# Mutating a nanobody against TusB

The starting design is a nanobody modelled against a largely helical face of TusB, a sulfurtransferase complex subunit from Alkalimarinus.

TusB sequence: MTTLHILNRSPKQPQPASQCARFYSNNDSVLLIEDAVYYATSATYQRLLNPFQLRKNQPTPTVYALVEDLEARGLASLIHSDIKPISYDQFVDLTVTHDKTSSWY

Starting nanobody: QVQLVQSGGGLVQAGGSLRLSCAASVRLSNVHWMGWYRQAPGKQRELVADISSDGKTNYADSGKGRFTISRDNAKNTVYLQMNRLKPEDTAVYYCHALARIRRLELAWGQGTQVTVSS

Co-folded model of the target and the binder:
């Protein structure tokens, strides 16, 4: 069973990302939307990874970021190379290909 | 919370036509993408067609040339016209909408059965 984890709070509110990391399993994915796309920049991506790296034997999470929210915030040129930018229609496809979605507020 | 009301569907002979409707509880100007996925027994849910707020369309290859998606902003409704239906089109059709009211929200309709008899 695979989960798409959705984050929408900025790095200034890190609790949702920490909770997400606690429940993240192999073959899950993380999707950054709204203010959470600030995690997607090269300067800030380590803050997203930190709670994942506290867990032994956990691989680096698969992370997507919504292009429309990146563009709205002027971040599109600053994305970390490991982040997978996706559009609205790819977001819908992503939810269909996972068994469930979980939103972290 | 966005609510979607589906109508249309049913049983039709191969070669026939059906029109599916999906009415949103919010203005379509707030809906970034709206359209249909379908699920045949034992298969994953797959895209059929969707349409964006600015009128862009995506069609899956399986229905391209036979299916047309359109929108009516006054009725907050999106339509899927399905022509020259084949038995392979038999599935449950689920309407979806990706909208932002307070947050970005993906909503699904409850599904409608389309059955195409040979």
């Amino acid at each position: 069973m695979t989960t798409l984890h959705i984050l929408n709070r900025s790095p200034k509110q890190p609790q949702p990302a920490s909770q997400c990391a606690r429940f993240y399993s192999n073959n899950d994915s993380v999707l950054l939307i709204e203010d959470a796309v600030y995690y997607a920049t090269s300067a800030t991506y380590q803050r997203l990874l930190n709670p994942f790296q506290l867990r032994k034997n956990q691989p680096t999470p698969t992370v997507y970021a919504l292009v429309e929210d990146l563009e709205a915030r002027g971040l599109a040129s600053l994305i970390h190379s490991d982040i997978k930018p996706i559009s609205y229609d790819q977001f819908v496809d992503l939810t269909v290909t996972h068994d469930k979605t979980s939103s972290w507020y | 919370q966005v609510q979607l009301v589906q109508s249309g569907g049913g049983l039709v002979q191969a070669g026939g036509s059906l029109r599916l409707s999906c009415a949103a509880s919010v203005r379509l100007s707030n809906v970034h993408w709206m359209g249909w996925y379908r699920q045949a027994p034992g298969k994953q849910r797959e895209l059929v067609a969707d349409i964006s707020s600015d009128g862009k369309t995506n069609y899956a290859d399986s229905g391209k040339g036979r299916f047309t998606i359109s929108r009516d902003n006054a009725k907050n409704t999106v339509y899927l016209q399905m022509n020259r239906l084949k038995p392979e089109d038999t599935a449950v059709y689920y309407c979806h909408a990706l909208a932002r009211i307070r947050r970005l929200e993906l909503a699904w309709g409850q599904g409608t059965q389309v059955t195409v008899s040979s």

Its CDR3 leucines and framework aromatics cover TusB's I33, Y88, F91, V92, T95 and V96. CDR1 rests on TusB's Y88, while the nanobody's R100 pairs with acidic side chains. Numbering is sequential along each chain. All structures and binding outcomes here are computer predictions, not measurements.

## 1. W33L and S52L

W33 in CDR1 lies against TusB's Y88 and D89, while S52 in CDR2 makes no lasting contact. What if both become leucine?

Prediction: Modelled affinity rises sharply, and this mutant becomes the current lead. L33 touches the same residues, although N58 loses its hydrogen bond to TusB's D89. The contacts do not explain the gain.

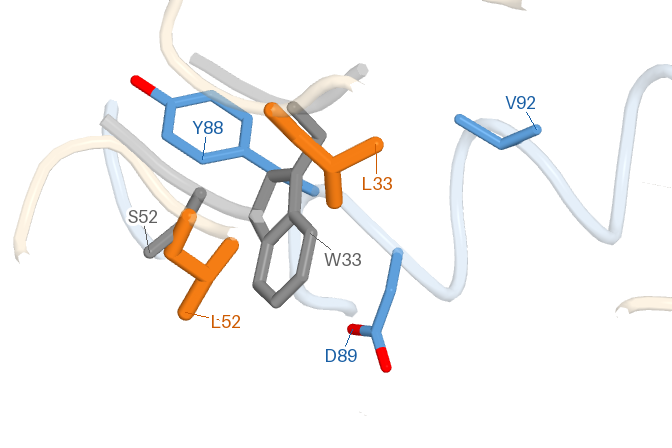
W33L and S52L with TusB's Y88, D89 and V92 (old side chains gray, new ones orange, target blue). In every panel, a dashed line is a polar contact in that particular model; some don't hold up in repeat predictions, and the text doesn't count them.

## 2. R103Y and L104N

In CDR3, R103 hydrogen-bonds to TusB's Y105, and L104 nestles among TusB's I33, E34, Y88 and F91. Can tyrosine and asparagine stand in?

Prediction: The mutant is a far poorer predicted binder, with no reliable placement. Polar asparagine probably suits this oily patch badly.

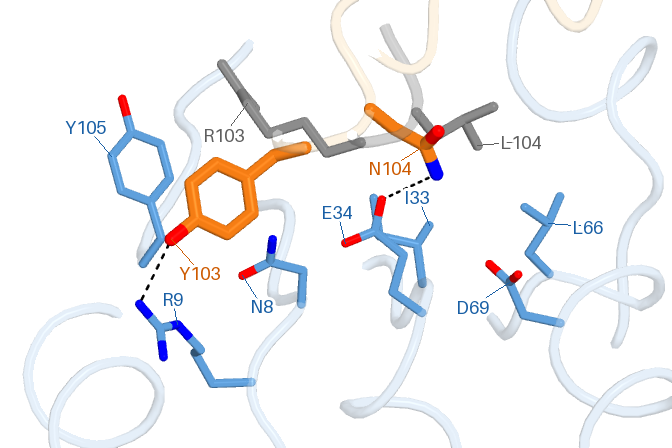
R103Y and L104N with TusB's I33, E34 and Y105.

## 3. L98V, R100D and L104S

CDR3's L98 and L104 touch TusB's Y88 and F91, and R100 forms salt bridges with TusB's E34 and D69. What do smaller side chains and a reversed charge do?

Prediction: Expected affinity falls steeply, and the pose is uncertain. Lost packing and repulsion between acids could both contribute.

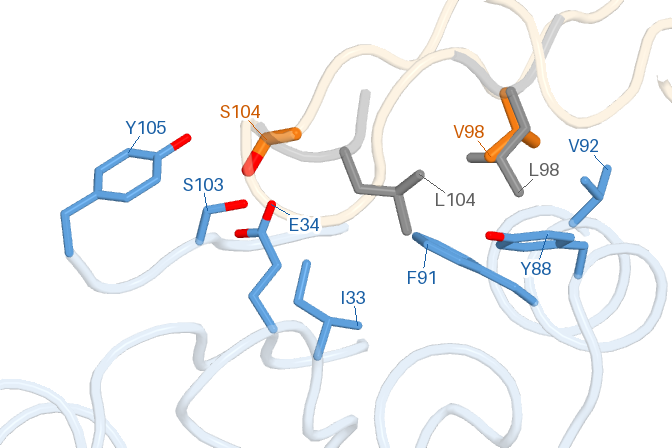
L98V and L104S on the earlier pose, with TusB's I33, Y88 and F91.

## 4. H32N, L104Y and L106Y

CDR1's H32 hydrogen-bonds to TusB's Y88, L104 meets TusB's I33 and F91, and CDR3's L106 covers TusB's V92 and T95. How do an amide and two rings fare?

Prediction: The computed effect is strongly negative, and no dependable pose emerges. The tyrosines may be too bulky.

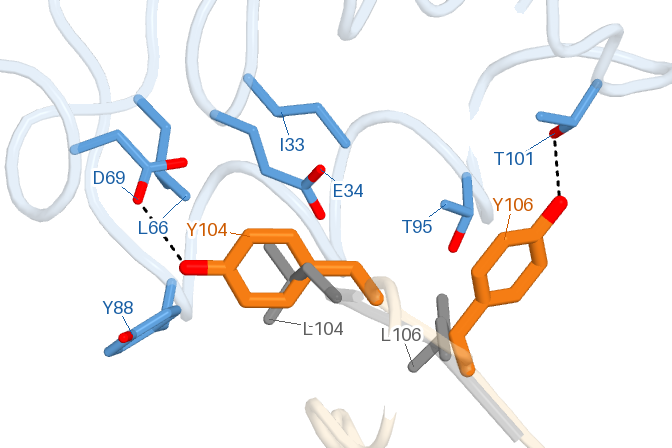
L104Y and L106Y with TusB's I33, Y88 and T95.

## 5. L98G and R102K

L98 leans on TusB's Y88 and F91, whereas R102, further along CDR3, only grazes TusB's E34. What follows from glycine and lysine?

Prediction: Modelled affinity drops greatly, leaving the placement unclear. Since lysine keeps the charge, losing leucine's side chain is the likelier cause.

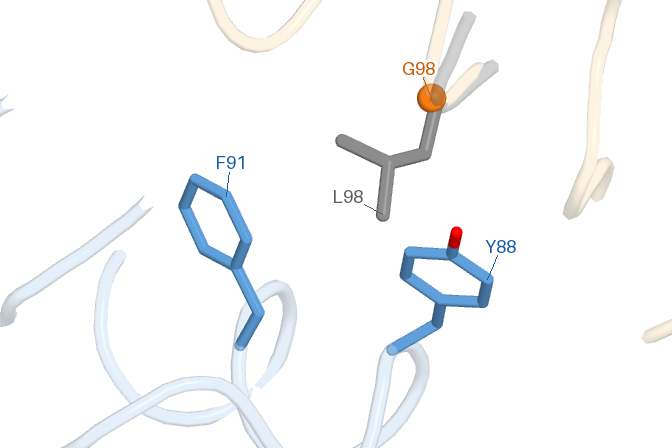
L98G on the earlier pose, with TusB's Y88 and F91.

## 6. D50L and L104Y

CDR2's D50 sits near a like charge, TusB's D89, and L104 occupies the patch around TusB's I33. What if that charge goes and the leucine grows?

Prediction: The pair is expected to reduce affinity greatly. In a changed pose, L50 touches TusB's E68 and Y88, and Y104 hydrogen-bonds to TusB's N8 and E34. Tyrosine may not fit the original site.

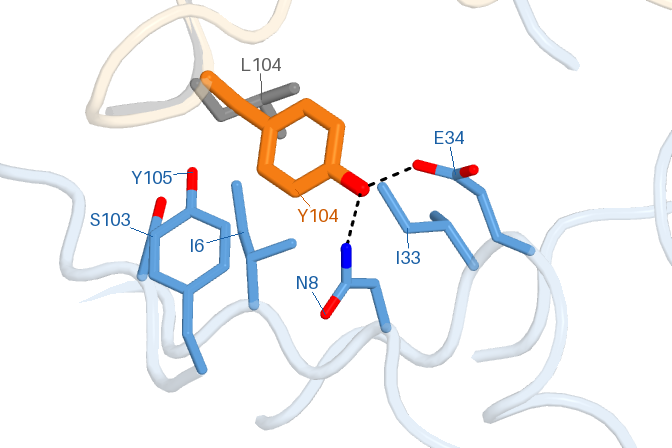
L104Y with TusB's N8, I33 and E34, the old binder overlaid on the new pose.

## 7. H32I and L106F

H32 hydrogen-bonds to TusB's Y88, and L106 rests on TusB's V92 and T95. How do isoleucine and phenylalanine compare?

Prediction: This is a much poorer predicted binder. I32 cannot make the hydrogen bond, F106 reaches TusB's F91, T95 and T101, and L104 leaves TusB's Y88. The missing bond or shifted packing may be responsible.

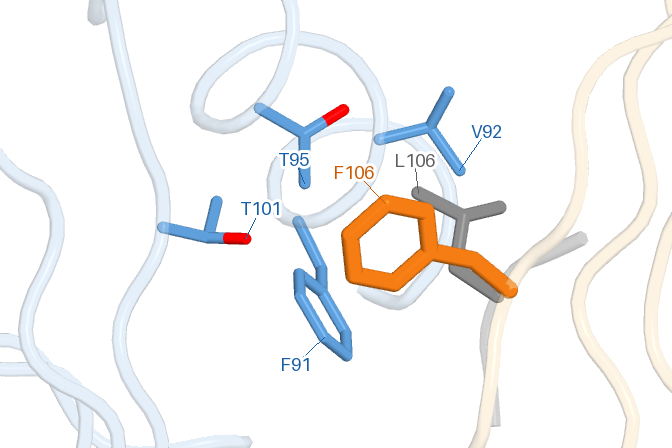
L106F with TusB's F91, V92, T95 and T101.

## 8. H32P and R100E

H32 engages TusB's Y88, and R100 pairs with TusB's E34 and D69. What happens with proline and glutamate?

Prediction: Computed affinity falls sharply, without a trustworthy pose. Glutamate probably repels the acids, and proline may distort CDR1.

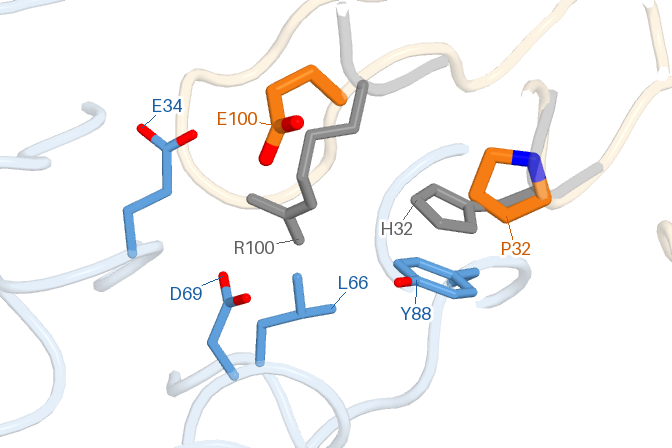
H32P and R100E on the earlier pose, with TusB's E34, D69 and Y88.

## 9. H32D and L98I

H32 and L98 both touch TusB's Y88, and L98 also meets TusB's F91. What do a short acid and a leucine isomer bring?

Prediction: The modelled effect is positive, making this the current lead. D32 keeps the hydrogen bond, and I98 adds TusB's V92. R100 trades its bridge to TusB's E34 for a hydrogen bond to TusB's Y88, and N58 regains TusB's D89. Fuller packing and these bonds may explain the gain.

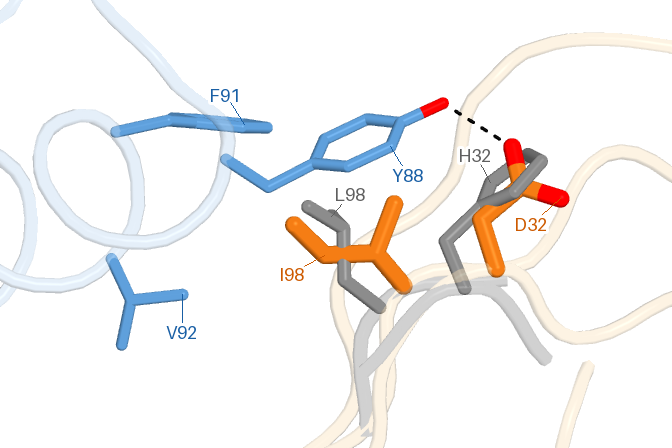
H32D and L98I with TusB's Y88, F91 and V92.

## 10. H96Y and L104R

CDR3's H96 touches TusB's V92, and L104 lies against TusB's I33, E34 and F91. What about a larger ring and a positive charge?

Prediction: Expected affinity falls a long way. Y96 keeps its contact, but R104 leaves TusB's I33 and F91 and takes over R100's bridge to TusB's D69. D32 and R100 also lose their hydrogen bonds to TusB's Y88. The new bridge apparently cannot repay these losses.

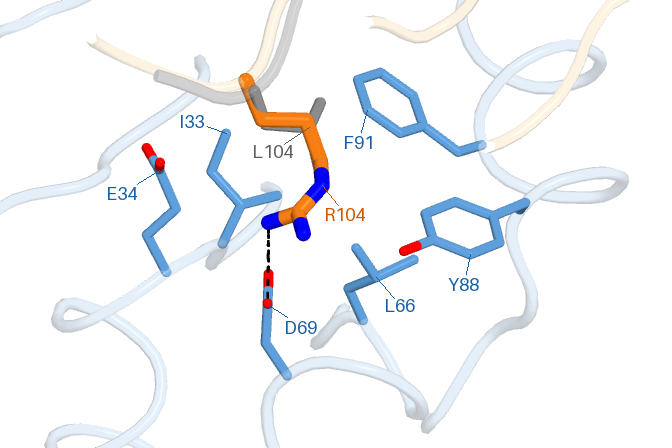
L104R with TusB's I33, E34, D69 and F91.

## 11. D32M, D50R and R103T

D32 hydrogen-bonds to TusB's Y88, D50 faces TusB's D89, and R103 touches TusB's Y105. How does changing all three charges play out?

Prediction: The mutant is a poorer predicted binder, although R50 forms salt bridges with TusB's D89 and D93. Losing the hydrogen bonds from D32 and N58, along with R103's packing, may outweigh them.

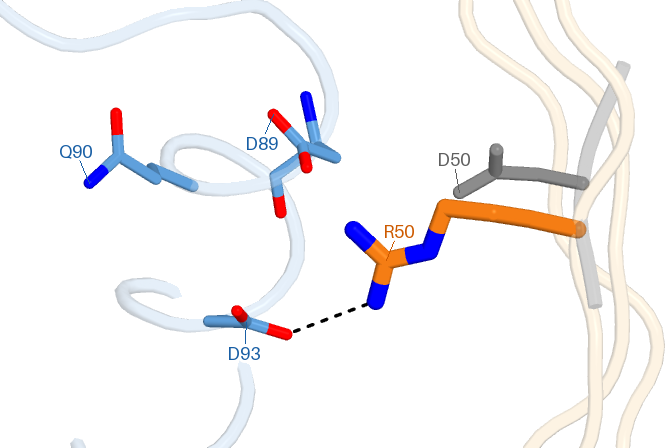
D50R with TusB's D89, Q90 and D93.

## 12. L28D and A99V

Neither L28 in CDR1 nor A99 in CDR3 consistently touches TusB. Does mutating them matter?

Prediction: Modelled affinity is about unchanged, and the current lead stays. Neither replacement makes a lasting contact, which may be why.

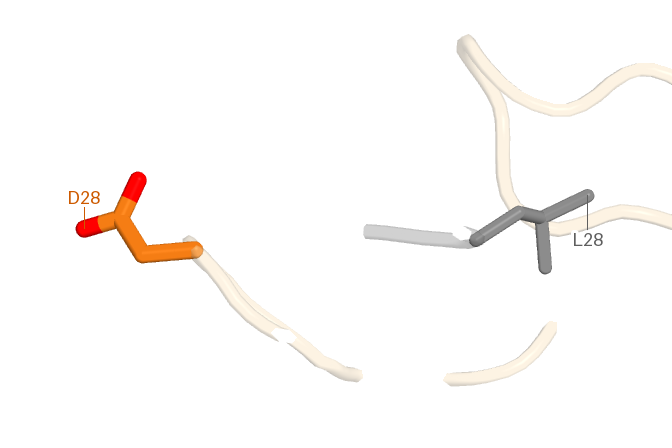
L28D, with the old binder overlaid on the new pose and no target residue nearby.

## 13. L28D, N30R and I101G

CDR1's L28 and N30 and CDR3's I101 all lack a regular partner on TusB. What do two charges and a glycine do?

Prediction: Together they are expected to enhance affinity, and the mutant becomes the current lead. None gains a steady contact, but R103 no longer sits near TusB's R9. Easing that repulsion may help indirectly.

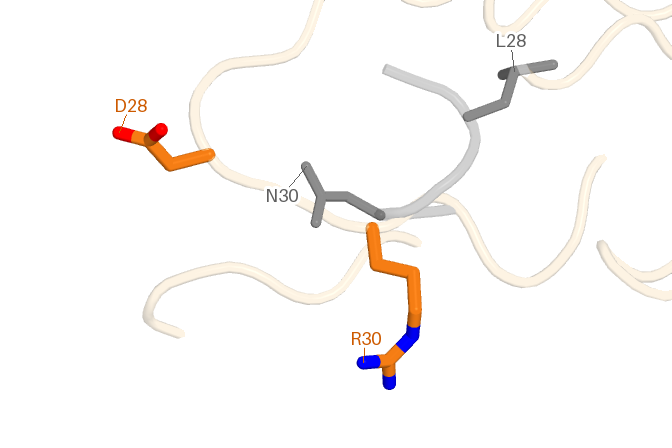
L28D and N30R, with the old binder overlaid on the new pose and no target residue nearby.

## 14. L33I and I98L

L33 touches TusB's Y88, and I98 spans TusB's Y88, F91 and V92. What if the isomers swap?

Prediction: Computed affinity falls. I33 adds TusB's D89 and L98 keeps the same partners, but N58 loses its hydrogen bond and L106 its contact with TusB's F91. Branching may influence how neighbours settle.

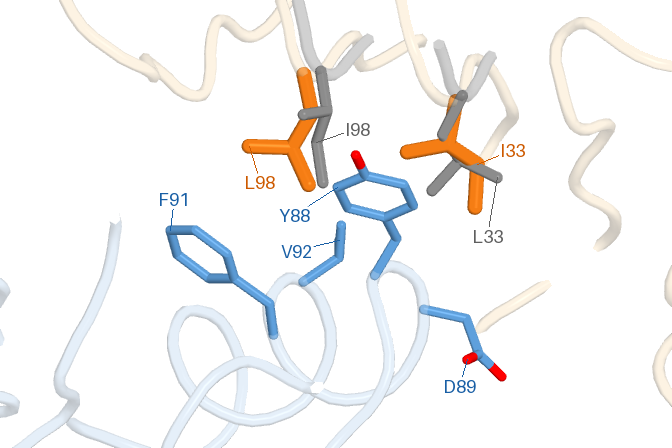
L33I and I98L with TusB's Y88, D89, F91 and V92.

## 15. D32E and R103L

D32 hydrogen-bonds to TusB's Y88, and R103 lies against TusB's Y105. Can a longer acid and a leucine serve?

Prediction: The modelled effect is negative. E32 keeps the packing without the bond, and L103 merely brushes TusB's N8 and E34. Either loss could matter.

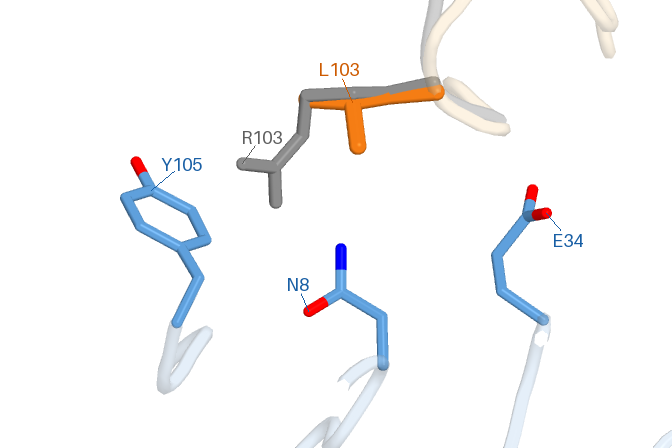
R103L with TusB's N8, E34 and Y105.

## 16. L33K and I98L

L33 and I98 share TusB's Y88, with I98 also covering TusB's F91 and V92. What results from lysine and leucine?

Prediction: Expected affinity declines, despite a salt bridge from K33 to TusB's D89. L106 loses TusB's F91, as in mutant 14, which suggests a role for the shared I98L without isolating it.

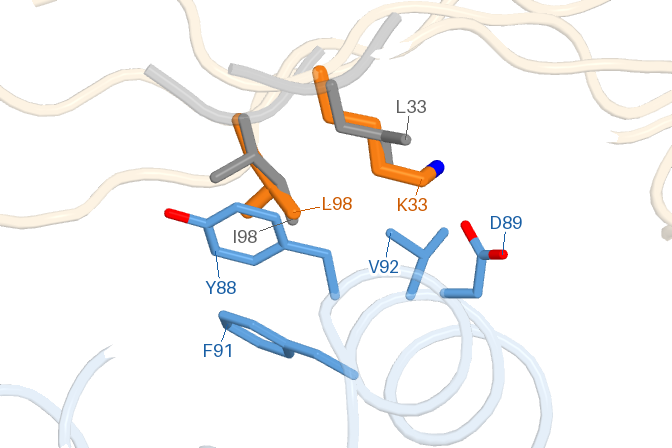
L33K and I98L with TusB's Y88, D89, F91 and V92.

## What TusB wants from a binder

The best design is mutant 13, a far better predicted binder than the start. It carries L28D, N30R, H32D, W33L, S52L, L98I and I101G.

Final nanobody: QVQLVQSGGGLVQAGGSLRLSCAASVRDSRVDLMGWYRQAPGKQRELVADILSDGKTNYADSGKGRFTISRDNAKNTVYLQMNRLKPEDTAVYYCHAIARGRRLELAWGQGTQVTVSS

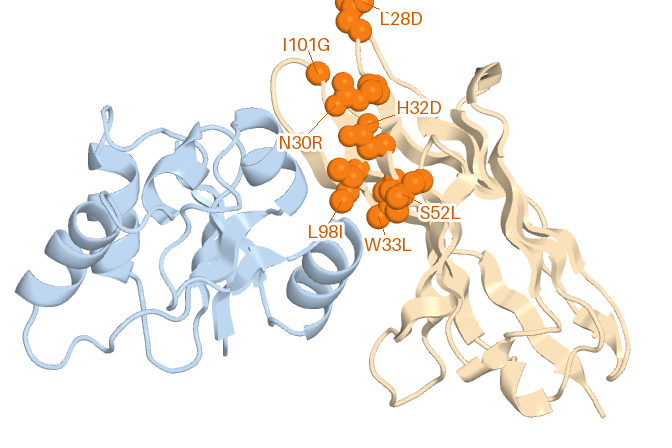
The final complex, with TusB pale blue, the nanobody pale orange and mutated side chains as orange spheres.

The predictions favor aliphatic side chains over TusB's I33, Y88, F91 and V92: the nanobody's L33, I98, L104 and L106, flanked by its Y37, H96 and W108. Around this core, they favor a short hydrogen-bonding residue at position 32 for TusB's Y88, N58 for TusB's D89, R100 for TusB's D69 and R103 against TusB's Y105.

They disfavor acids at nanobody position 100, polar or aromatic replacements for L104, and rings in place of L106, though each was tried only alongside other mutations. New salt bridges bring no predicted gain here when existing packing or hydrogen bonds are lost with them.